# Designing a nanobody against a YqcC-like protein

The target is a YqcC-like domain-containing protein from Litoribrevibacter, possibly a single domain of it.

Target sequence: MTNTTSQQYVQIKQLLIDLENELMSLAVWSETPPSPEAFLSQQPFAYDTMTLVEWIQYIFIPKMSELIEMEGPLPSRCGISPMAEEYFKQSGLDISRLMGLLASIDQELGGLAEN

Starting nanobody, numbered sequentially along the chain: EVQLVESGGGLVQPGGSLRLSCAASGRTFSIDVMAWFRQAPGQEREFVAGIDLIGRKLLYADSVRGRFTNSRDNSKNTLYLQMNSLRAEDTAVYYCAALVLNLGQDPDDPKYYLYWGQGTLVTVSS

Backbone model:
Amino acid sequence: MTNTTSQQYVQIKQLLIDLENELMSLAVWSETPPSPEAFLSQQPFAYDTMTLVEWIQYIFIPKMSELIEMEGPLPSRCGISPMAEEYFKQSGLDISRLMGLLASIDQELGGLAEN
Amino acid sequence: EVQLVESGGGLVQPGGSLRLSCAASGRTFSIDVMAWFRQAPGQEREFVAGIDLIGRKLLYADSVRGRFTNSRDNSKNTLYLQMNSLRAEDTAVYYCAALVLNLGQDPDDPKYYLYWGQGTLVTVSS
């Protein structure tokens, strides 16, 4: 049985919506999904077959949304923040809001792991 | 959504073998870990074996290592558990389970698994 409350599901759902909107605002949102073979990656975040934004857009957000819809068990952390900091390091984009959203997601998920 | 259906349980003598199957259907591409758990009467569900599909790692509980082999036929979306050298303490209902998004949480913990089969009974008795 999950320990996730209705409030936590609502909060994380809103953070995912905000994350999606921020990726669109930064103009990094992809209109074309990765190839089917890219989804068979054996590496963390599929770093060998797709970009971090593609992984967030086509793997992380859809799977988290399924878990939220089913009121299912959420992961205890997402660990995206360090990867995003490195990915956008020389982009010239202002990613301060993006990083704040990712940190908030980690904090919501990490609070569950400390139980 | 994903549906999981176990089969292959039955009565077997100590030292015998059984092969369990778990047929998965639906949106099976969304699954990061498939695993076997078991529950004996009066006990909590315990992890038996799993496949971490992102890393393709085979994971085993210490109590079954060397006796049980987990494998997967991706063309049929089927998980297998080959159980050899069965003991009376292996008697349990065996469940197939699926974890949707693995970001490093402990695969031994049943609380992280969204989808569960209905179970198949394995009885090891003289």

Every structure here, like every gain, loss or tie in binding, is a computational estimate rather than a measurement.

## L to W at position 103

Problem: Does predicted binding rise after changing L to W at position 103 in CDR3?

Solution: No, it falls, so the starting nanobody remains the reference. Leucine nestles among target W55, F60, P75 and C78. Tryptophan keeps P75 and C78 and hydrogen-bonds to the backbone of target R77, but leaves both aromatic residues. It is probably too bulky for this hydrophobic pocket.

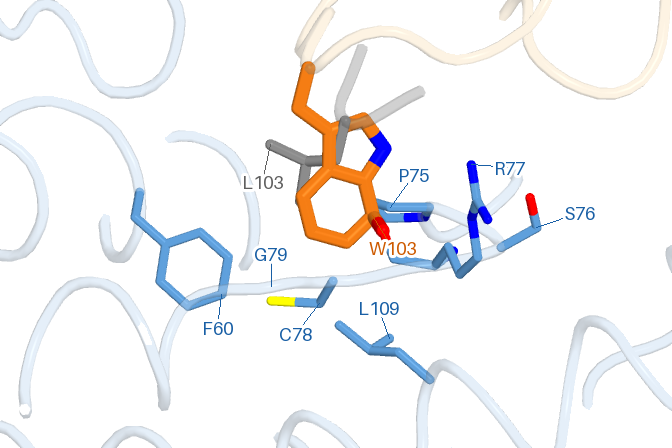
L to W at position 103 near target F60, P75, R77 and C78, with the old side chain gray, the new one orange and target residues blue. Each close-up shows one of several predicted models, with close polar atoms joined by dashes; the discussion ignores those that don't recur across predictions.

## Y to E at position 113, L to A at position 114

Problem: With Y to E at position 113 and L to A at position 114, both in CDR3, is predicted binding tighter, looser or the same?

Solution: Much looser, and the reference stands. Binder Y113 only grazes target P73, while L114 covers target L67, M70 and P73. The variant cannot be placed reliably. Alanine may leave that hydrophobic patch bare, but either change could be responsible.

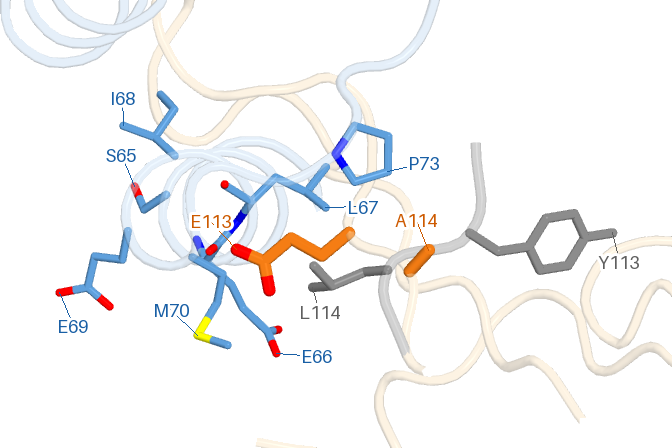
Y to E at position 113 and L to A at position 114, overlaid on the earlier pose near target L67, M70 and P73.

## F to R at position 29

Problem: Could you tell me whether F to R at position 29 in CDR1 tends to improve or spoil modelled binding?

Solution: It tends to improve it, and this design becomes the reference. Phenylalanine has no lasting hold on the target. Arginine lies along target P62 and K63 and forms a salt bridge with E66, so its length and charge seem well suited to this helix. Elsewhere, binder Y112 gains a hydrogen bond to target S76, while binder R56 leaves target Q42.

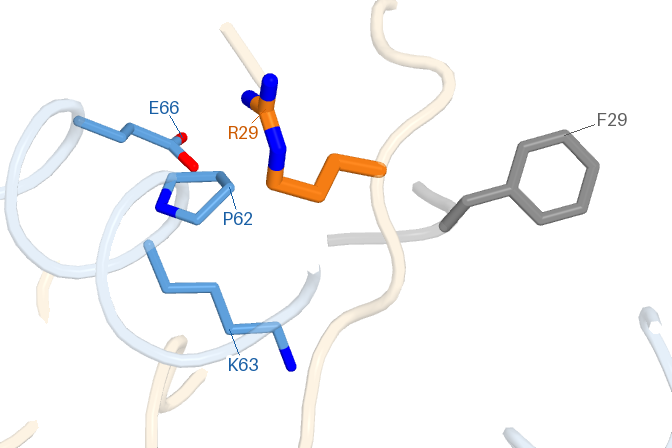
F to R at position 29 near target P62, K63 and E66, with the old binder overlaid on the new pose.

## L to Y at position 114

Problem: Were the binder to carry L to Y at position 114, how would it be predicted to fare?

Solution: Likely far worse than the reference, so leucine stays. Tyrosine reaches target M70, G72 and P73 but loses L67. A flat ring with a polar tip appears to fit this patch less well than a branched aliphatic side chain.

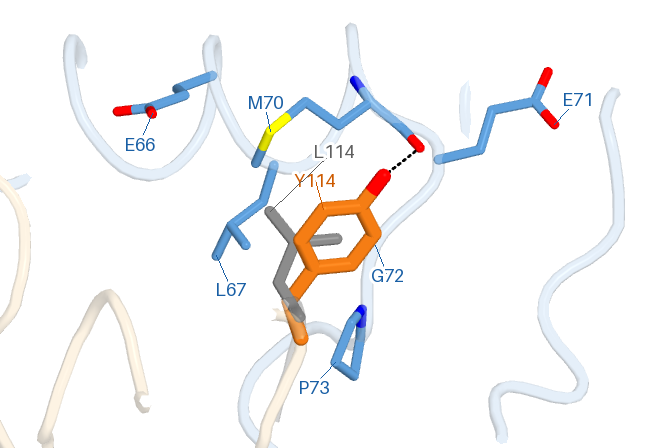
L to Y at position 114 near target L67, M70, G72 and P73.

## Q to G at position 105

Problem: Does computed binding rise after changing Q to G at position 105 in CDR3?

Solution: No, it falls, and glutamine stays. Glutamine rests against target P75, a contact glycine gives up. Binder L101 reaches P75 instead and binder R56 regains target Q42, apparently without making up the loss. Glycine may also loosen the loop.

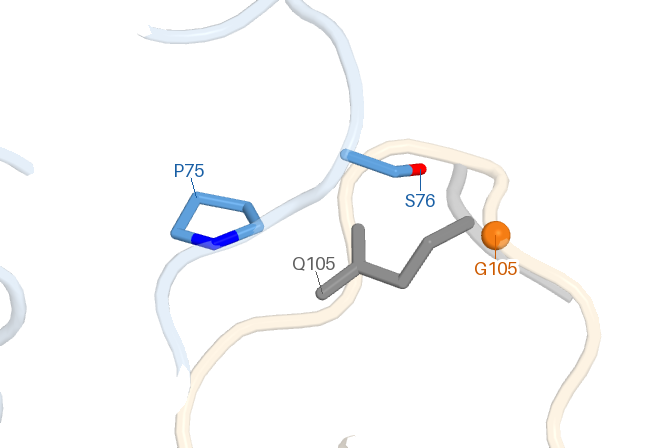
Q to G at position 105 near target P75 and S76.

## S to D at position 30

Problem: What is your verdict on S to D at position 30 in CDR1: tighter, looser or the same predicted binding?

Solution: Looser, so serine stays. Serine hydrogen-bonds to target K63 through both backbone and side chain. Aspartate keeps only the backbone bond and puts negative charge near target E66, which probably repels it.

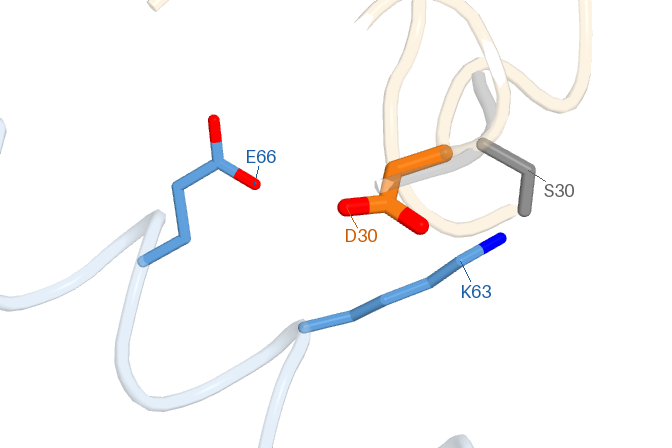
S to D at position 30 near target K63 and E66.

## Y to H at position 112

Problem: Would you say Y to H at position 112 in CDR3 improves or spoils predicted binding?

Solution: It seems to do neither, and the reference is unchanged. Tyrosine touches and hydrogen-bonds to target S76, whereas histidine only brushes target P73. The tie suggests that the S76 bond is dispensable.

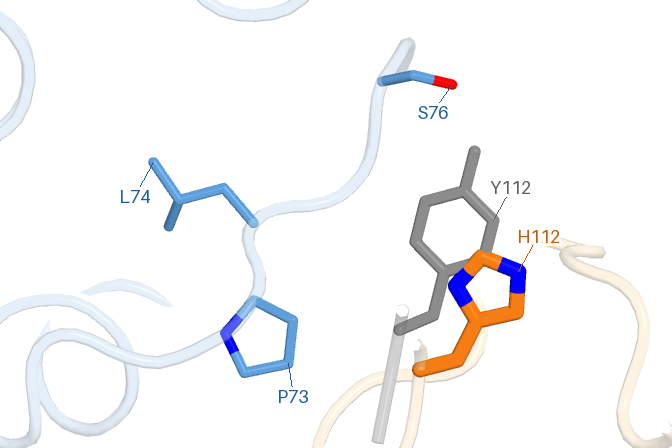
Y to H at position 112 near target P73, L74 and S76.

## Y to R at position 112

Problem: With Y to R at position 112, how would the binder be expected to fare?

Solution: Likely worse than the reference, so the change is dropped. Arginine also trades target S76 for a glancing touch on P73, while binder Q105 gains a hydrogen bond to the backbone of target R77. Histidine loses S76 without penalty, so the contacts do not explain this decline.

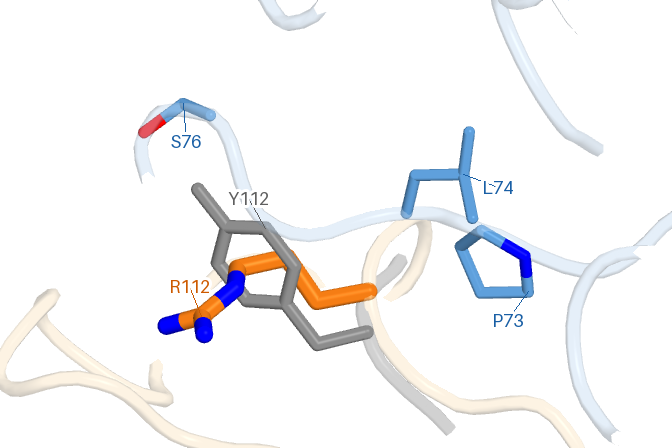
Y to R at position 112 near target P73, L74 and S76.

## L to M at position 53

Problem: Does predicted binding rise after changing L to M at position 53 in CDR2?

Solution: Yes, it rises, making this the new reference. Leucine has no consistent contact, and methionine only skims target Q42, so the benefit is probably indirect. Binder I54 now meets target P44, G55 forms a backbone-to-backbone hydrogen bond with target Q42, and R56 returns to Q42. Flexible methionine may let CDR2 settle against this target loop. Binder Y112 loses its bond to target S76.

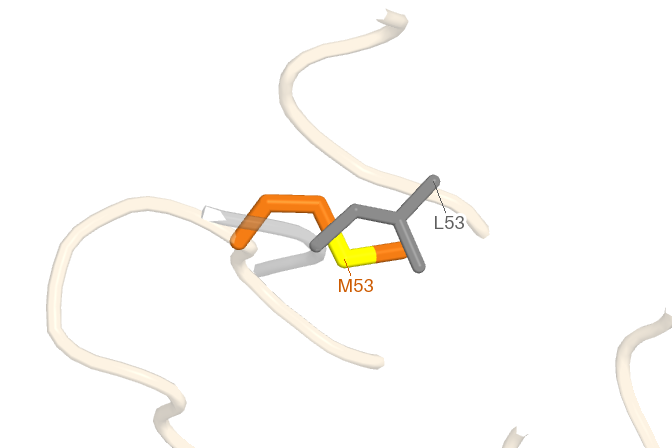
L to M at position 53, with the old binder overlaid on the new pose and no target residue close enough to draw.

## K to D at position 111

Problem: Does K to D at position 111 in CDR3 make modelled binding tighter, looser or the same?

Solution: Much looser, so lysine stays. Lysine hardly reaches target P73, while aspartate contacts target M1 and hydrogen-bonds to its backbone. The damage seems to lie elsewhere: binder I54 shifts from target P44 to L40 and Q42, G55 loses its bond to target Q42, and binder R27 loses a salt bridge with target E66.

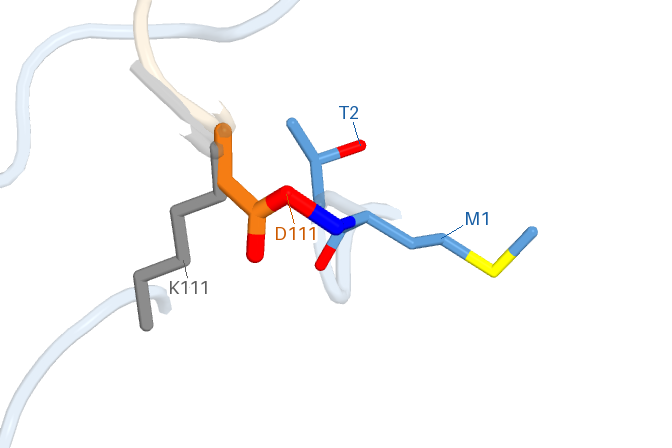
K to D at position 111 near target M1 and T2.

## M to L at position 53, Y to M at position 115

Problem: Could you tell me whether M to L at position 53, with Y to M at position 115 in CDR3, improves or spoils computed binding?

Solution: The pair tends to spoil it, and neither is kept. Position 53 loses its faint touch on target Q42, and methionine at 115 cannot replace tyrosine's hydrogen bond to target E66. Since the first change undoes an earlier gain, the cost of the second is unclear.

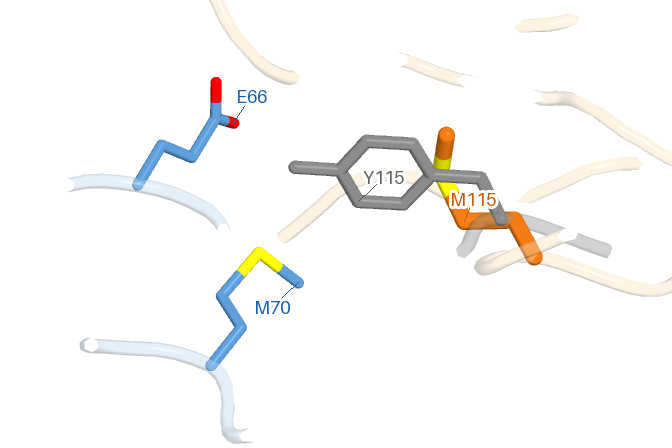
Y to M at position 115 near target E66 and M70.

## I to Q at position 54, V to W at position 100

Problem: Were the binder to carry I to Q at position 54 in CDR2 and V to W at position 100 in CDR3, how would it fare in prediction?

Solution: Likely far worse than the reference, so both are dropped. Glutamine meets target L40 instead of P44. Tryptophan keeps valine's contacts with target K63 and L67 and adds E66, but binder Y115 loses its bond to E66, perhaps through crowding. Binder G55 also loses its bond to target Q42. Neither change can be blamed alone.

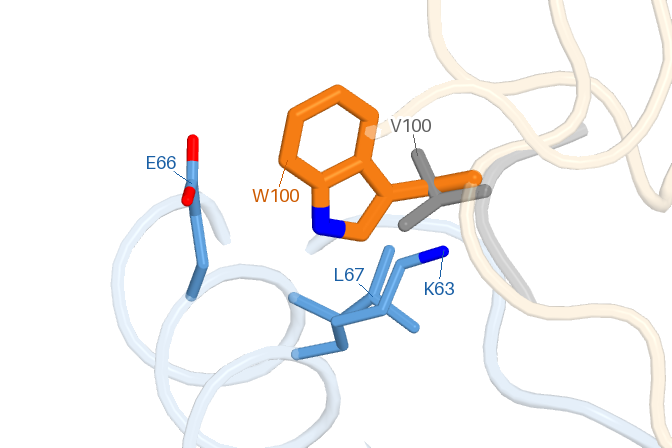
V to W at position 100 near target K63, E66 and L67.

## L to W at position 114

Problem: Does predicted binding rise after changing L to W at position 114?

Solution: No, it falls sharply, and leucine stays. Its contacts with target L67, M70 and P73 give way to a complex with no dependable arrangement. Together with the tyrosine result, this suggests that large rings fit poorly here.

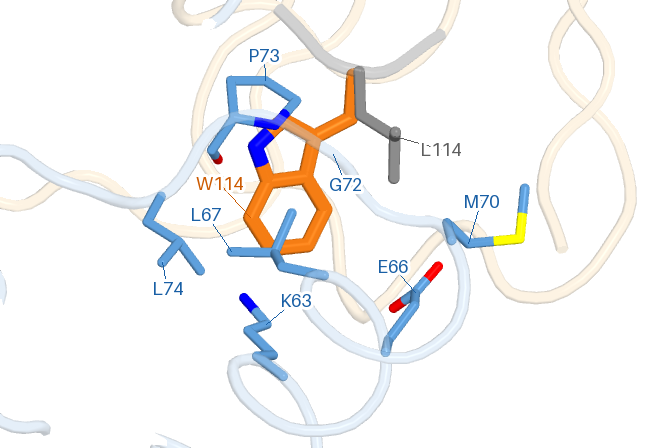
L to W at position 114, overlaid on the earlier pose near target L67, M70 and P73.

## Q to N at position 105, Y to N at position 115

Problem: With Q to N at position 105 and Y to N at position 115, is expected binding tighter, looser or the same?

Solution: Looser, and the reference stands. Binder N105 keeps target P75 and adds hydrogen bonding to S76. However, N115 no longer reaches target E66, and neighboring L114 loses target M70. These losses plausibly outweigh the new bonds, though the changes are not separated.

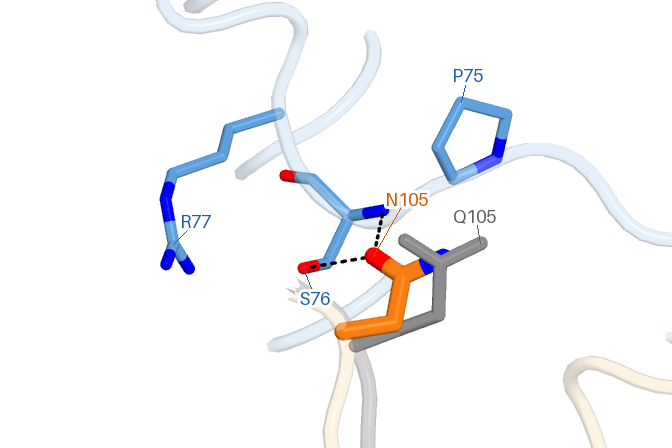
Q to N at position 105 near target P75, S76 and R77.

## Y to K at position 113

Problem: Would you say Y to K at position 113 improves or spoils modelled binding?

Solution: It spoils it badly, so tyrosine stays. The binder adopts a different pose, with lysine grazing target Q42 instead of tyrosine grazing P73. So faint a contact cannot explain the loss; the ring may instead support the shape of CDR3.

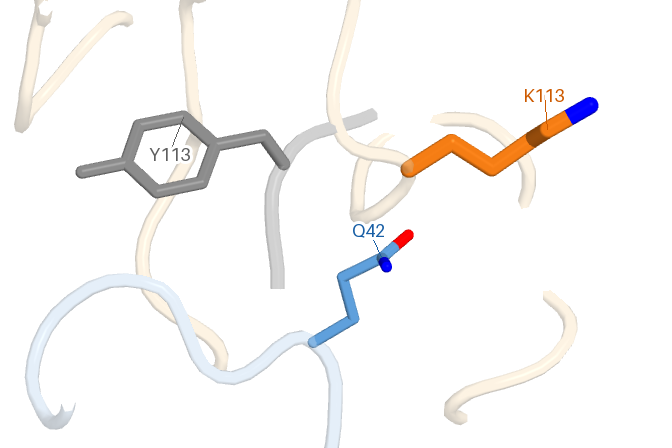
Y to K at position 113 near target Q42, with the old binder overlaid on the new pose.

## R to N at position 56, Y to N at position 112

Problem: Given R to N at position 56 in CDR2 and Y to N at position 112, how would the binder be predicted to fare?

Solution: Likely better than the reference, which it now replaces. Binder N56 stays against target Q42 without arginine's hydrogen bond. N112 skims target P73, much as tyrosine skims P73 and L74. Elsewhere, binder R29 regains contact with target P62, and Y115 leans on target E66. Smaller side chains may ease the overall fit, but neither change earns the credit alone.

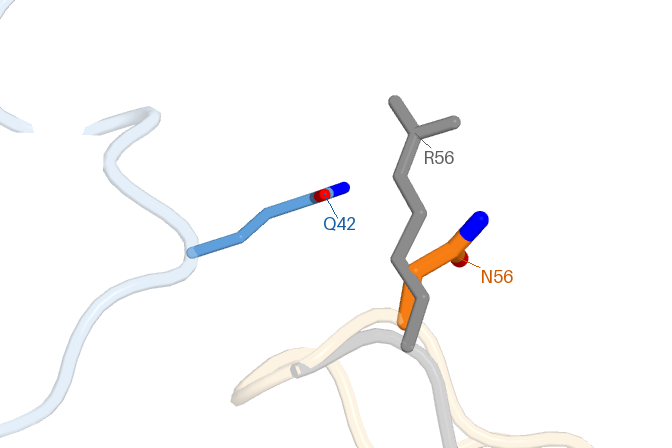
R to N at position 56 near target Q42.

## D to E at position 32, L to Y at position 114

Problem: Does computed binding rise after D to E at position 32 in CDR1 and L to Y at position 114?

Solution: No, it falls steeply, and both are dropped. In the reference, binder D32 forms a salt bridge with target K63 and L114 covers its hydrophobic patch; the variant has no trustworthy placement. Y114 is already damaging alone, so little can be inferred about glutamate.

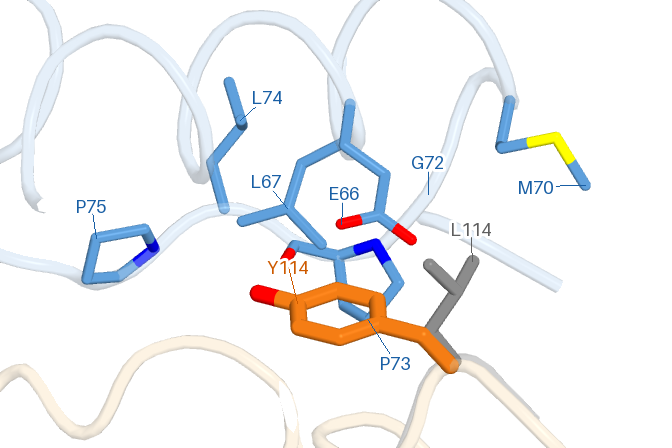
L to Y at position 114, overlaid on the earlier pose near target L67, M70 and P73.

## D to N at position 32, Y to E at position 115

Problem: With D to N at position 32 and Y to E at position 115, is predicted binding tighter, looser or the same?

Solution: Much looser, so the reference stands. No reliable complex emerges. Asparagine removes the charge that pairs with target K63, and glutamate replaces a hydrogen-bond donor to target E66 with a like charge. Either could be harmful.

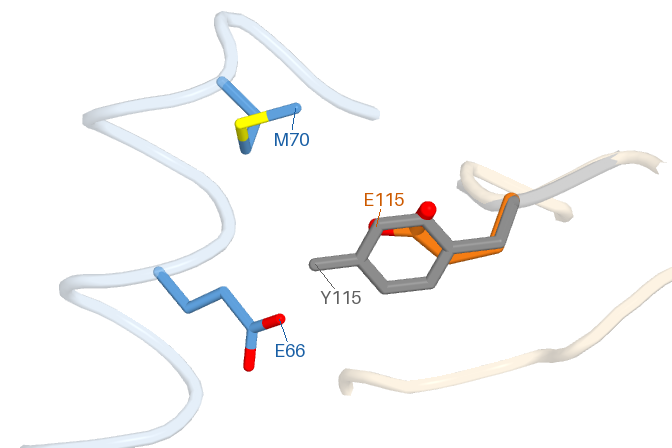
Y to E at position 115, overlaid on the earlier pose near target E66 and M70.

## What the predictions favor

The best design carries F to R at position 29, L to M at position 53, R to N at position 56 and Y to N at position 112. It is predicted to bind far better than the starting nanobody, with a confidently modelled interface.

Final sequence: EVQLVESGGGLVQPGGSLRLSCAASGRTRSIDVMAWFRQAPGQEREFVAGIDMIGNKLLYADSVRGRFTNSRDNSKNTLYLQMNSLRAEDTAVYYCAALVLNLGQDPDDPKNYLYWGQGTLVTVSS

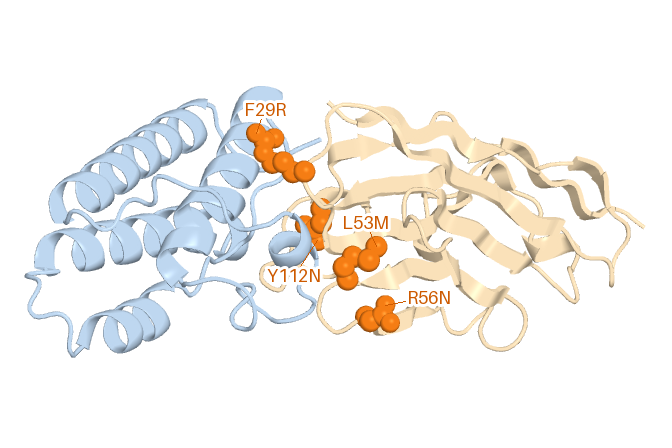
The final complex, with the target pale blue, the binder pale orange and side chains that differ from the start as orange spheres.

The predictions favor an aliphatic core in CDR3. Binder L101 meets target F60, K63 and M64; L103 sits among target W55, F60, P75 and C78; and L114 covers target L67, M70 and P73. Binder Q105 adds contact with target P75.

Around this core, they favor complementary polar groups. Target K63 takes a salt bridge from binder D32 and hydrogen bonds from S30 and the V100 backbone. Target E66 pairs with positive R29 and the hydrogen-bond donor Y115. In CDR2, flexible M53 appears to help hydrophobic I54, the G55 backbone and N56 meet target P44 and Q42.

The models argue against large rings at binder positions 103 and 114, acidic residues near target E66, glycine at 105 and arginine at 112. They also favor keeping binder K111 and Y113, although both hardly touch the target.